Reading a Binding Site on a Pyrophosphokinase, One Substitution at a Time

Start with Ile81 of the target. It is a greasy residue on a helix crowded with charge: Lys74, Arg78, Glu80, Glu82 and Arg85 all lie nearby in the sequence. A binder here has to cover oil and answer charge at once. The target is 2-amino-4-hydroxy-6-hydroxymethyldihydropteridine pyrophosphokinase from Desulfovibrionaceae, an enzyme of folate synthesis. Every structure and every verdict below is computed from a modeled interface, and none is a laboratory measurement.

Target sequence: MTEAFICLGSNLGNPEQNLTDALERIENEEGIRIKTLSSVYFTEPQNVKEQPWFANRVACLECDEHLSATELLKILLRIEIELGRDRSGAAVRFGPRMIDLDILFFGQDVVTSELLTLPHPRMTERAFVLVPLAEIASDMALPGKKILVREALNALSYRVDGQKIWQDE

The binder is a small protein of 64 residues whose second and third helices face the site. We call the best design so far the template, and each mutant is compared with it.

Starting binder sequence: MSEEIEKIKEIFRKIVEKFGDDPDYSMLIRAIKVFLEIDDEKFLEYIVENFFEELIEALEKINQ

Backbone model:
Amino acid sequence: MTEAFICLGSNLGNPEQNLTDALERIENEEGIRIKTLSSVYFTEPQNVKEQPWFANRVACLECDEHLSATELLKILLRIEIELGRDRSGAAVRFGPRMIDLDILFFGQDVVTSELLTLPHPRMTERAFVLVPLAEIASDMALPGKKILVREALNALSYRVDGQKIWQDE
Amino acid sequence: MSEEIEKIKEIFRKIVEKFGDDPDYSMLIRAIKVFLEIDDEKFLEYIVENFFEELIEALEKINQ
């Protein structure tokens, strides 16, 4: 079994329901189980006052030994597409993504390619990733780095009040 | 890989170059980027089936 961490994010439609729907589809995939879930956190949108807040959640998945990081990526993309297309009806074919599903890391894999980088290259810069990740894995060492999740989080400048997160860029 | 797949990859790279930052194309761009990385023919078929209209429109705009 390989442990993988993913970040779920949404700010369109019903964001919390979109996260729930994505998790249900992930749980139904053969070879994947949800081991641990963070709480849902909310991040204030930057630069646009009337945009909905982003809802974010981190999940730890247990993946069967035969399931690779690229297979997980394909599964997550299928789920993103399916949730975007469940708005059936004649009109919807373009627009922003209803749900974002990003792999943060996959076991101890260190991958650098043009289109896939593991661990996720920007996860240590983002409070909306590290806050929920620290809720479920504060003492875990980041793959390919010599720091713990809590140490990476402590290096950020951010505020948390309950489940709301603010971070300056 | 077949000659057709290599031509499709070239077209996909042009779509990413032109529309990579366009929010109206964000789902298509994400799907294309994944295909370019893993080069899975079944996944290509999935993309074409799910994004046919978006692909046609993007190709028309590239030729403008």

In this first template, the binder's Met27, Tyr46, Asn50 and Phe51 all touch target Ile81. Binder Val34 and Phe43 cover target Leu77, while binder Glu54 and Glu57 pair with target Arg85 and Arg93.

The first mutant is Y46F, on the binder's third helix. It ranks far higher and becomes the template. Tyr46 rests on target Arg78 and Ile81; Phe46 keeps both and adds Glu82. The likely reason is polarity, since Phe lacks the hydroxyl that Tyr brings to a partly greasy surface. The gain comes even though binder Arg30 loses a hydrogen bond to the backbone of target Leu101.

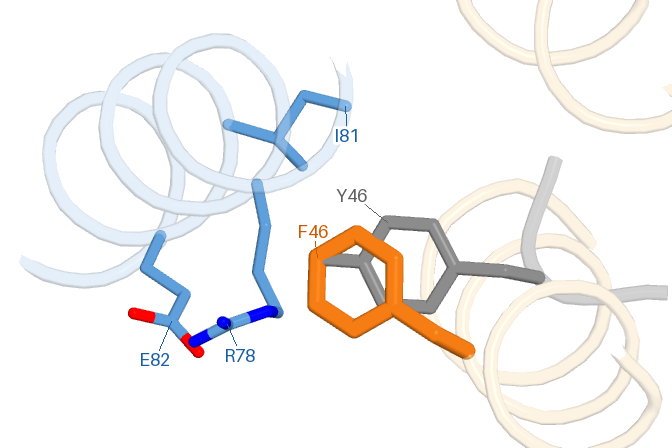
Close-up of Y46F, with the old side chain in gray, the new one in orange, and target residues Arg78, Ile81 and Glu82 in blue. Each close-up shows one of several predicted models, with close polar atoms joined by dashes; the description keeps to bonds found in a majority of the models.

Next comes F51N, further along the same helix. This mutant ranks far lower, and the template stays. Phe51 lies against target Ile81, whereas Asn51 hardly meets it. A small polar side chain is probably a poor replacement for an aromatic ring beside an oily residue.

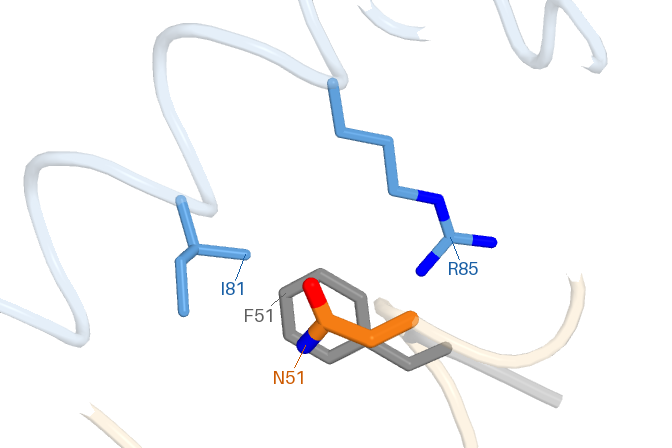
Close-up of F51N near target residues Ile81 and Arg85.

D24S changes the loop before the second helix. The result is level with the template, which is kept. Asp24 rests against target Phe94, and so does Ser24. Binder Glu53 loses its salt bridge with target Arg93, yet the ranking hardly moves. Keeping the Phe94 contact may be what matters here, more than the charge.

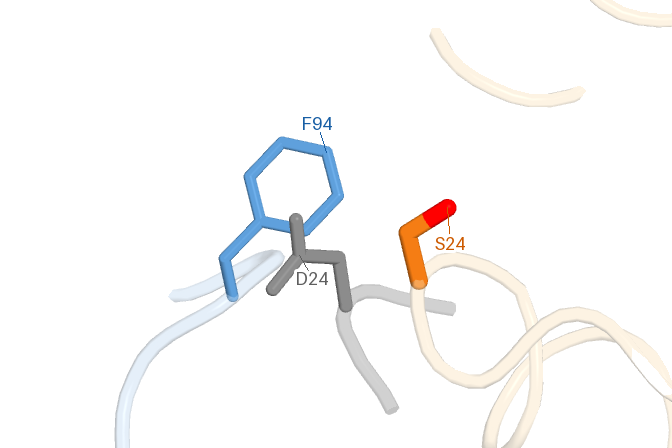
Close-up of D24S near target residue Phe94.

D24G/F43Y pairs that loop position with one on the third helix. The mutant is predicted to impair binding severely, so the template is unchanged. Gly24, with no side chain, all but loses target Phe94. Tyr43 still covers target Lys74, as Phe43 did, but brings a hydroxyl. Either substitution could be responsible, and this mutant cannot separate them.

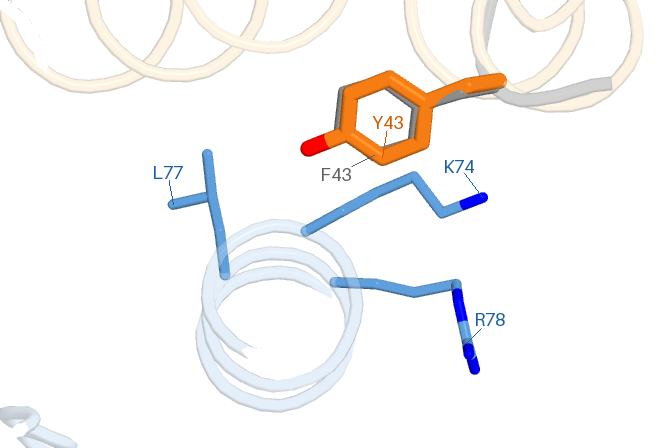
Close-up of F43Y near target residues Lys74, Leu77 and Arg78.

M27V/F43A trims two side chains, one on each of the binder's facing helices. It ranks far worse, and the template stands. Met27 had reached target Glu80, Ile81 and Arg97, and Phe43 had covered target Lys74. With both shortened, the model no longer settles on a reliable placement, so there are no new contacts to read. Lost bulk is a reasonable suspect, but the blame is shared.

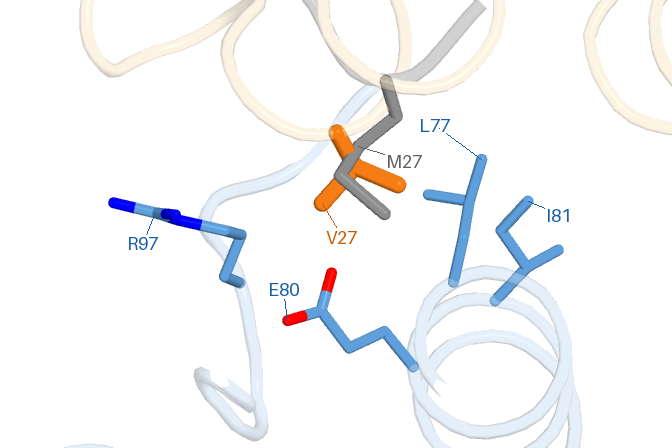
Close-up of M27V near target residues Leu77, Glu80, Ile81 and Arg97.

D40E lengthens an acid in the loop between the binder's second and third helices. It ranks lower, and the template remains. Asp40 forms a salt bridge with target Lys74, and Glu40 forms it too. The charge is the same and the partner is the same, so the contacts do not explain the drop.

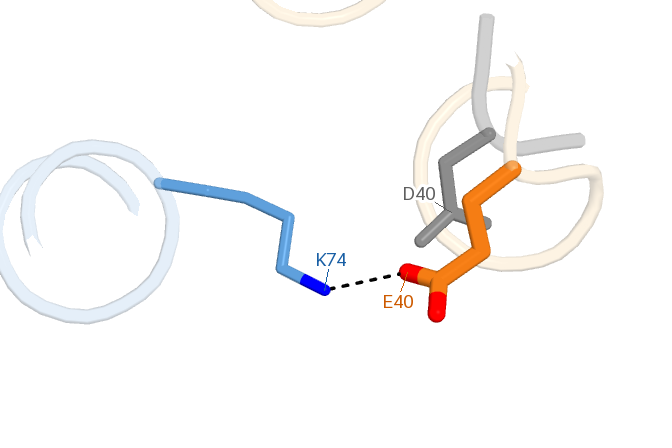
Close-up of D40E near target residue Lys74.

R30W/I38K/E53F alters two positions on the second helix and one on the third. The mutant is predicted to bind far less well, and the template is retained. Arg30 had paired with target Glu80, Glu53 with target Arg93, and Ile38 had covered target Thr70, Glu71 and Lys74. The substitutions remove two charged partners and place a Lys near the target's own Lys74. The modeled complex loses its definition, which fits a mismatch of charge, though no single substitution can be singled out.

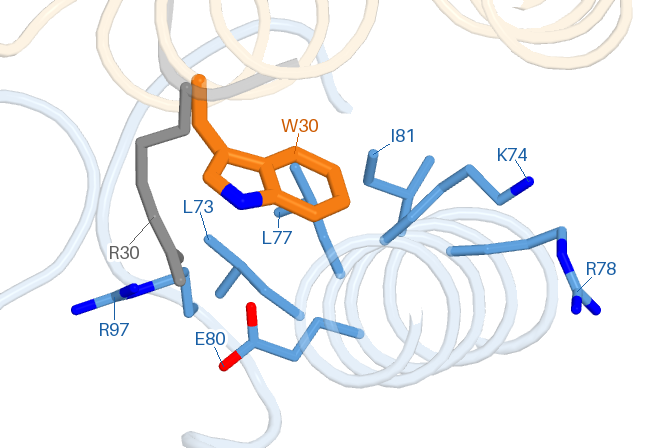
Close-up of R30W, laid onto the earlier design's pose, near target residues Leu73, Lys74, Leu77, Arg78, Glu80, Ile81 and Arg97.

I38L/N50Q makes two conservative changes. It ranks better and is the new template. Leu38 holds the same three target residues as Ile38: Thr70, Glu71 and Lys74. Gln50 keeps the contact with target Ile81 and the hydrogen bond from its own backbone to target Arg85, and now also lies against Arg85. The longer side chain at 50 may help, but the two substitutions arrive together and the credit stays joint.

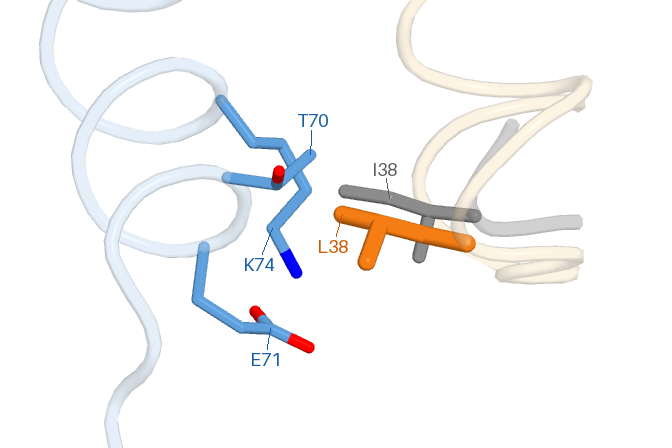
Close-up of I38L near target residues Thr70, Glu71 and Lys74.

M27Y puts an aromatic ring on the second helix. Its ranking is essentially unchanged, so the template stays. Met27 touches target Leu77, Ile81 and Arg97; Tyr27 touches all three and adds Glu80. Elsewhere, binder Gln50 gains a hydrogen bond to target Arg85 while binder Phe51 loses its contact with that residue. Perhaps Tyr simply does the same job as Met, both being large enough to cover this patch.

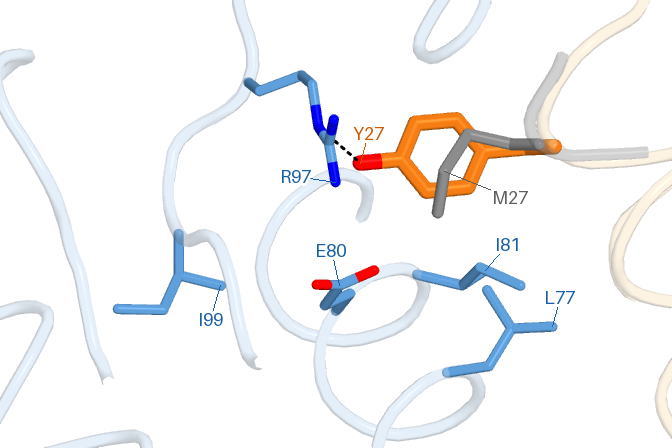
Close-up of M27Y near target residues Leu77, Glu80, Ile81, Arg97 and Ile99.

V34T swaps one small side chain for another of similar size, in the middle of the second helix. This mutant ranks far worse, and the template is not replaced. Val34 rests on target Leu73, Lys74 and Leu115. Thr34 keeps Leu115 and meets Leu77, but gives up Leu73 and Lys74. Since size barely changes, the added hydroxyl is the likelier problem in this greasy spot.

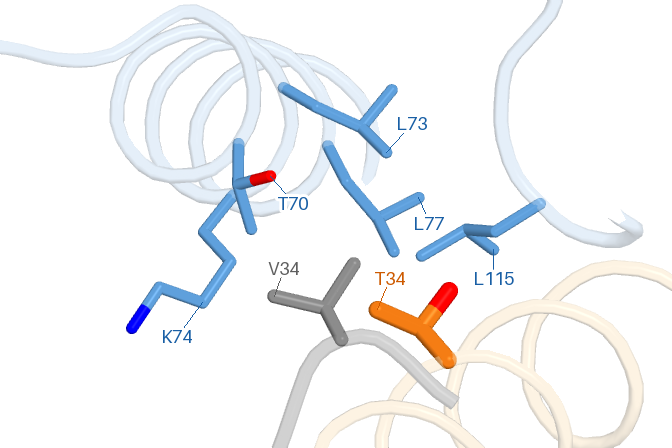
Close-up of V34T near target residues Thr70, Leu73, Lys74, Leu77 and Leu115.

D24R/S26D/M27Y gathers three substitutions where the loop runs into the second helix. It ranks higher and becomes the template. Arg24 still covers target Phe94. Ser26 had no steady partner, while Asp26 forms a salt bridge with target Arg97. Tyr27 again adds target Glu80. Because M27Y alone left the ranking level, the gain probably needs one or both of the others; the new pairing of opposite charges at 26 is a plausible source, not a proven one.

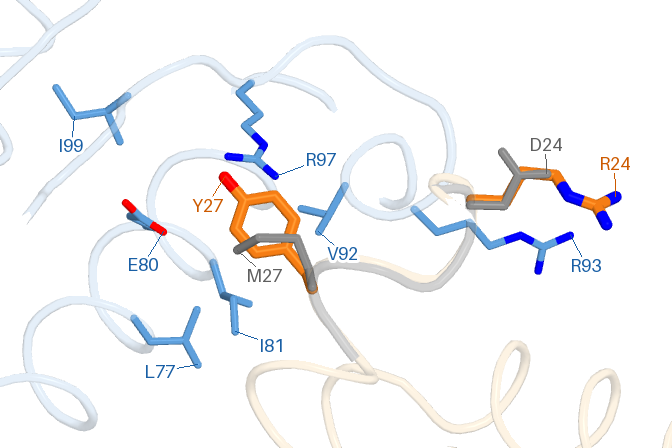
Close-up of M27Y and D24R near target residues Leu77, Glu80, Ile81, Val92, Arg93, Arg97 and Ile99.

E37R/F43L/F46I reverses one charge and removes two aromatic rings. The mutant is predicted to impair binding badly, and the template holds. Glu37 had touched target Thr70 and Leu115, Phe43 had covered target Lys74, and Phe46 had lain across target Arg78, Ile81 and Glu82. No dependable arrangement of the complex emerges. Losing both rings may weaken the greasy cover, but the three effects cannot be untangled.

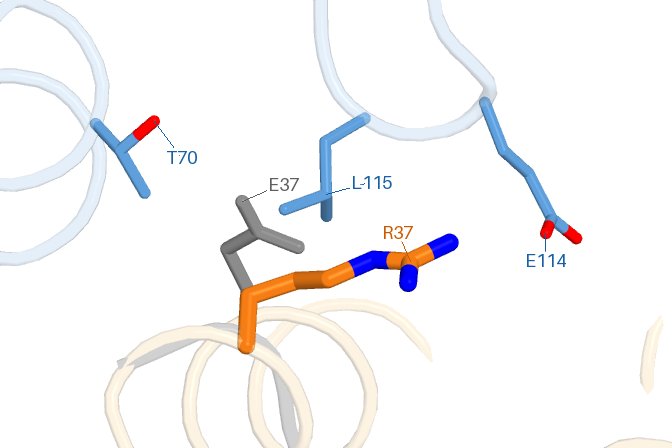
Close-up of E37R, laid onto the earlier design's pose, near target residues Thr70, Glu114 and Leu115.

F19H/F52P touches the first and third helices at positions with no steady target contact, before or after. Even so, it ranks far lower, and the template is kept. Proline generally disrupts a helix, so damage to the binder's own fold is a fair inference. Binder Lys33, which was not substituted, also loses its salt bridge with target Glu114.

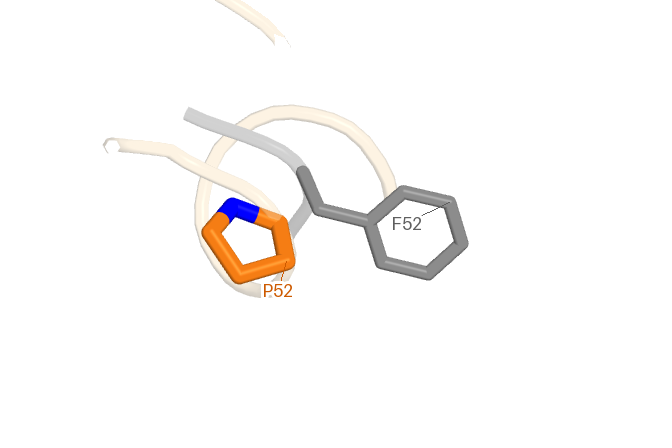
Close-up of F52P, where no target residue is close enough to be drawn.

P23E/E53D/E54D works at the edge of the site near target Arg93. The outcome is about even, and the template stays. Pro23 and Glu53 had only grazed Arg93, and their replacements lose it. Glu54 had paired with target Arg85; Asp54 pairs with Arg93 instead. One acid-to-arginine pairing replaces another, which may be why little changes.

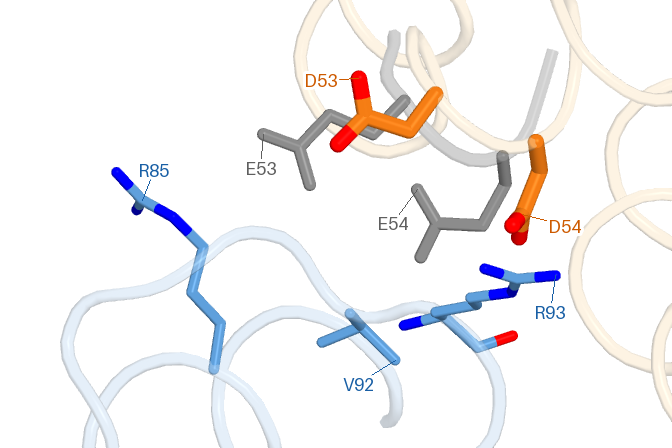
Close-up of E54D and E53D near target residues Arg85, Val92 and Arg93.

A31Q/L38I alters two positions on the second helix. It ranks far worse, and the template is unchanged. The whole binder shifts: Ile38 leaves target Thr70 and Glu71, keeps Lys74 and meets Leu115, while binder Asp26 loses its salt bridge with target Arg97. Gln31 is bulkier and more polar than Ala31, which might force the shift, but L38I could contribute.

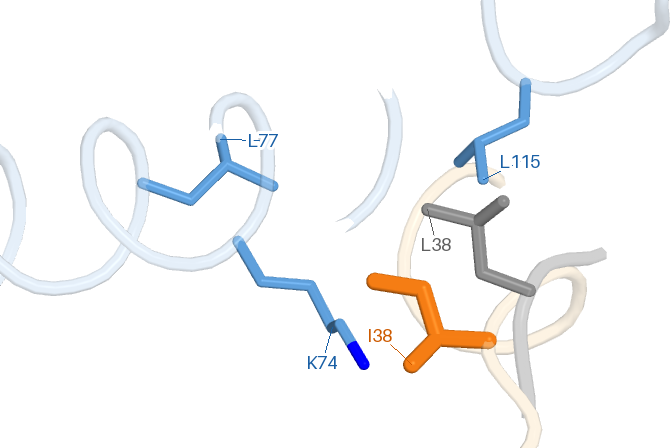
Close-up of L38I, with the old binder laid onto the new pose, near target residues Lys74, Leu77 and Leu115.

K33E/F43W combines a charge reversal with a larger ring. It ranks far lower, and the template survives. Lys33 had formed a salt bridge with target Glu114; Glu33 loses it and only grazes target Leu115. Trp43 keeps target Lys74 and adds Leu77 and Arg78, so extra contact does not rescue the mutant. Setting an acid near Glu114 probably hurts, though Trp43 is not cleared.

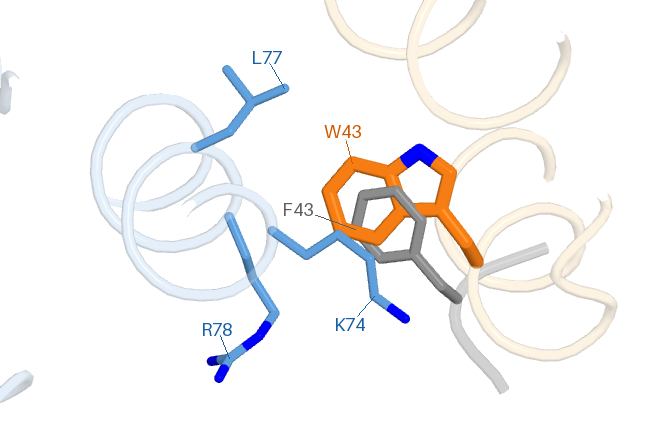
Close-up of F43W near target residues Lys74, Leu77 and Arg78.

The best design is therefore the template made by D24R/S26D/M27Y, which also carries Y46F and I38L/N50Q. It ranks far better than the starting binder.

Final binder sequence: MSEEIEKIKEIFRKIVEKFGDDPRYDYLIRAIKVFLELDDEKFLEFIVEQFFEELIEALEKINQ

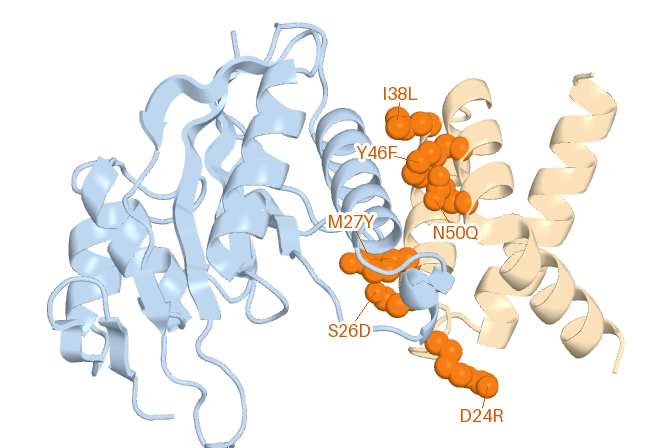
The whole final complex, with the target in pale blue, the binder in pale orange, and the side chains that differ from the start as orange spheres.

What does this target want from a binder? The predictions favor a greasy core ringed by matched charges. Binder positions 34, 46 and 51 carry the core, and the evidence there is cleanest: Val rather than Thr at 34, Phe rather than Tyr at 46, and Phe rather than Asn at 51. Position 27 accepts Met or Tyr equally well. Phe43 looks worth keeping, since Tyr, Ala, Leu and Trp all appear in mutants that fall far behind, but always in company. Leu38 and Gln50 are favored as a pair.

Around that core, the model favors acids facing target arginines: Asp26 toward Arg97, and Glu54 and Glu57 toward Arg85 and Arg93. It favors bases facing target acids: Arg30 toward Glu80 and Lys33 toward Glu114. Most of these pairings were tested only in combination, or not at all. Asp40 is preferred to Glu for reasons the contacts do not show. Position 24 is tolerant, as Asp, Ser and Arg all keep Phe94 covered, while Gly does not. The things to avoid are polar groups in the greasy core, like charges set face to face, and proline within a helix that holds the binder together.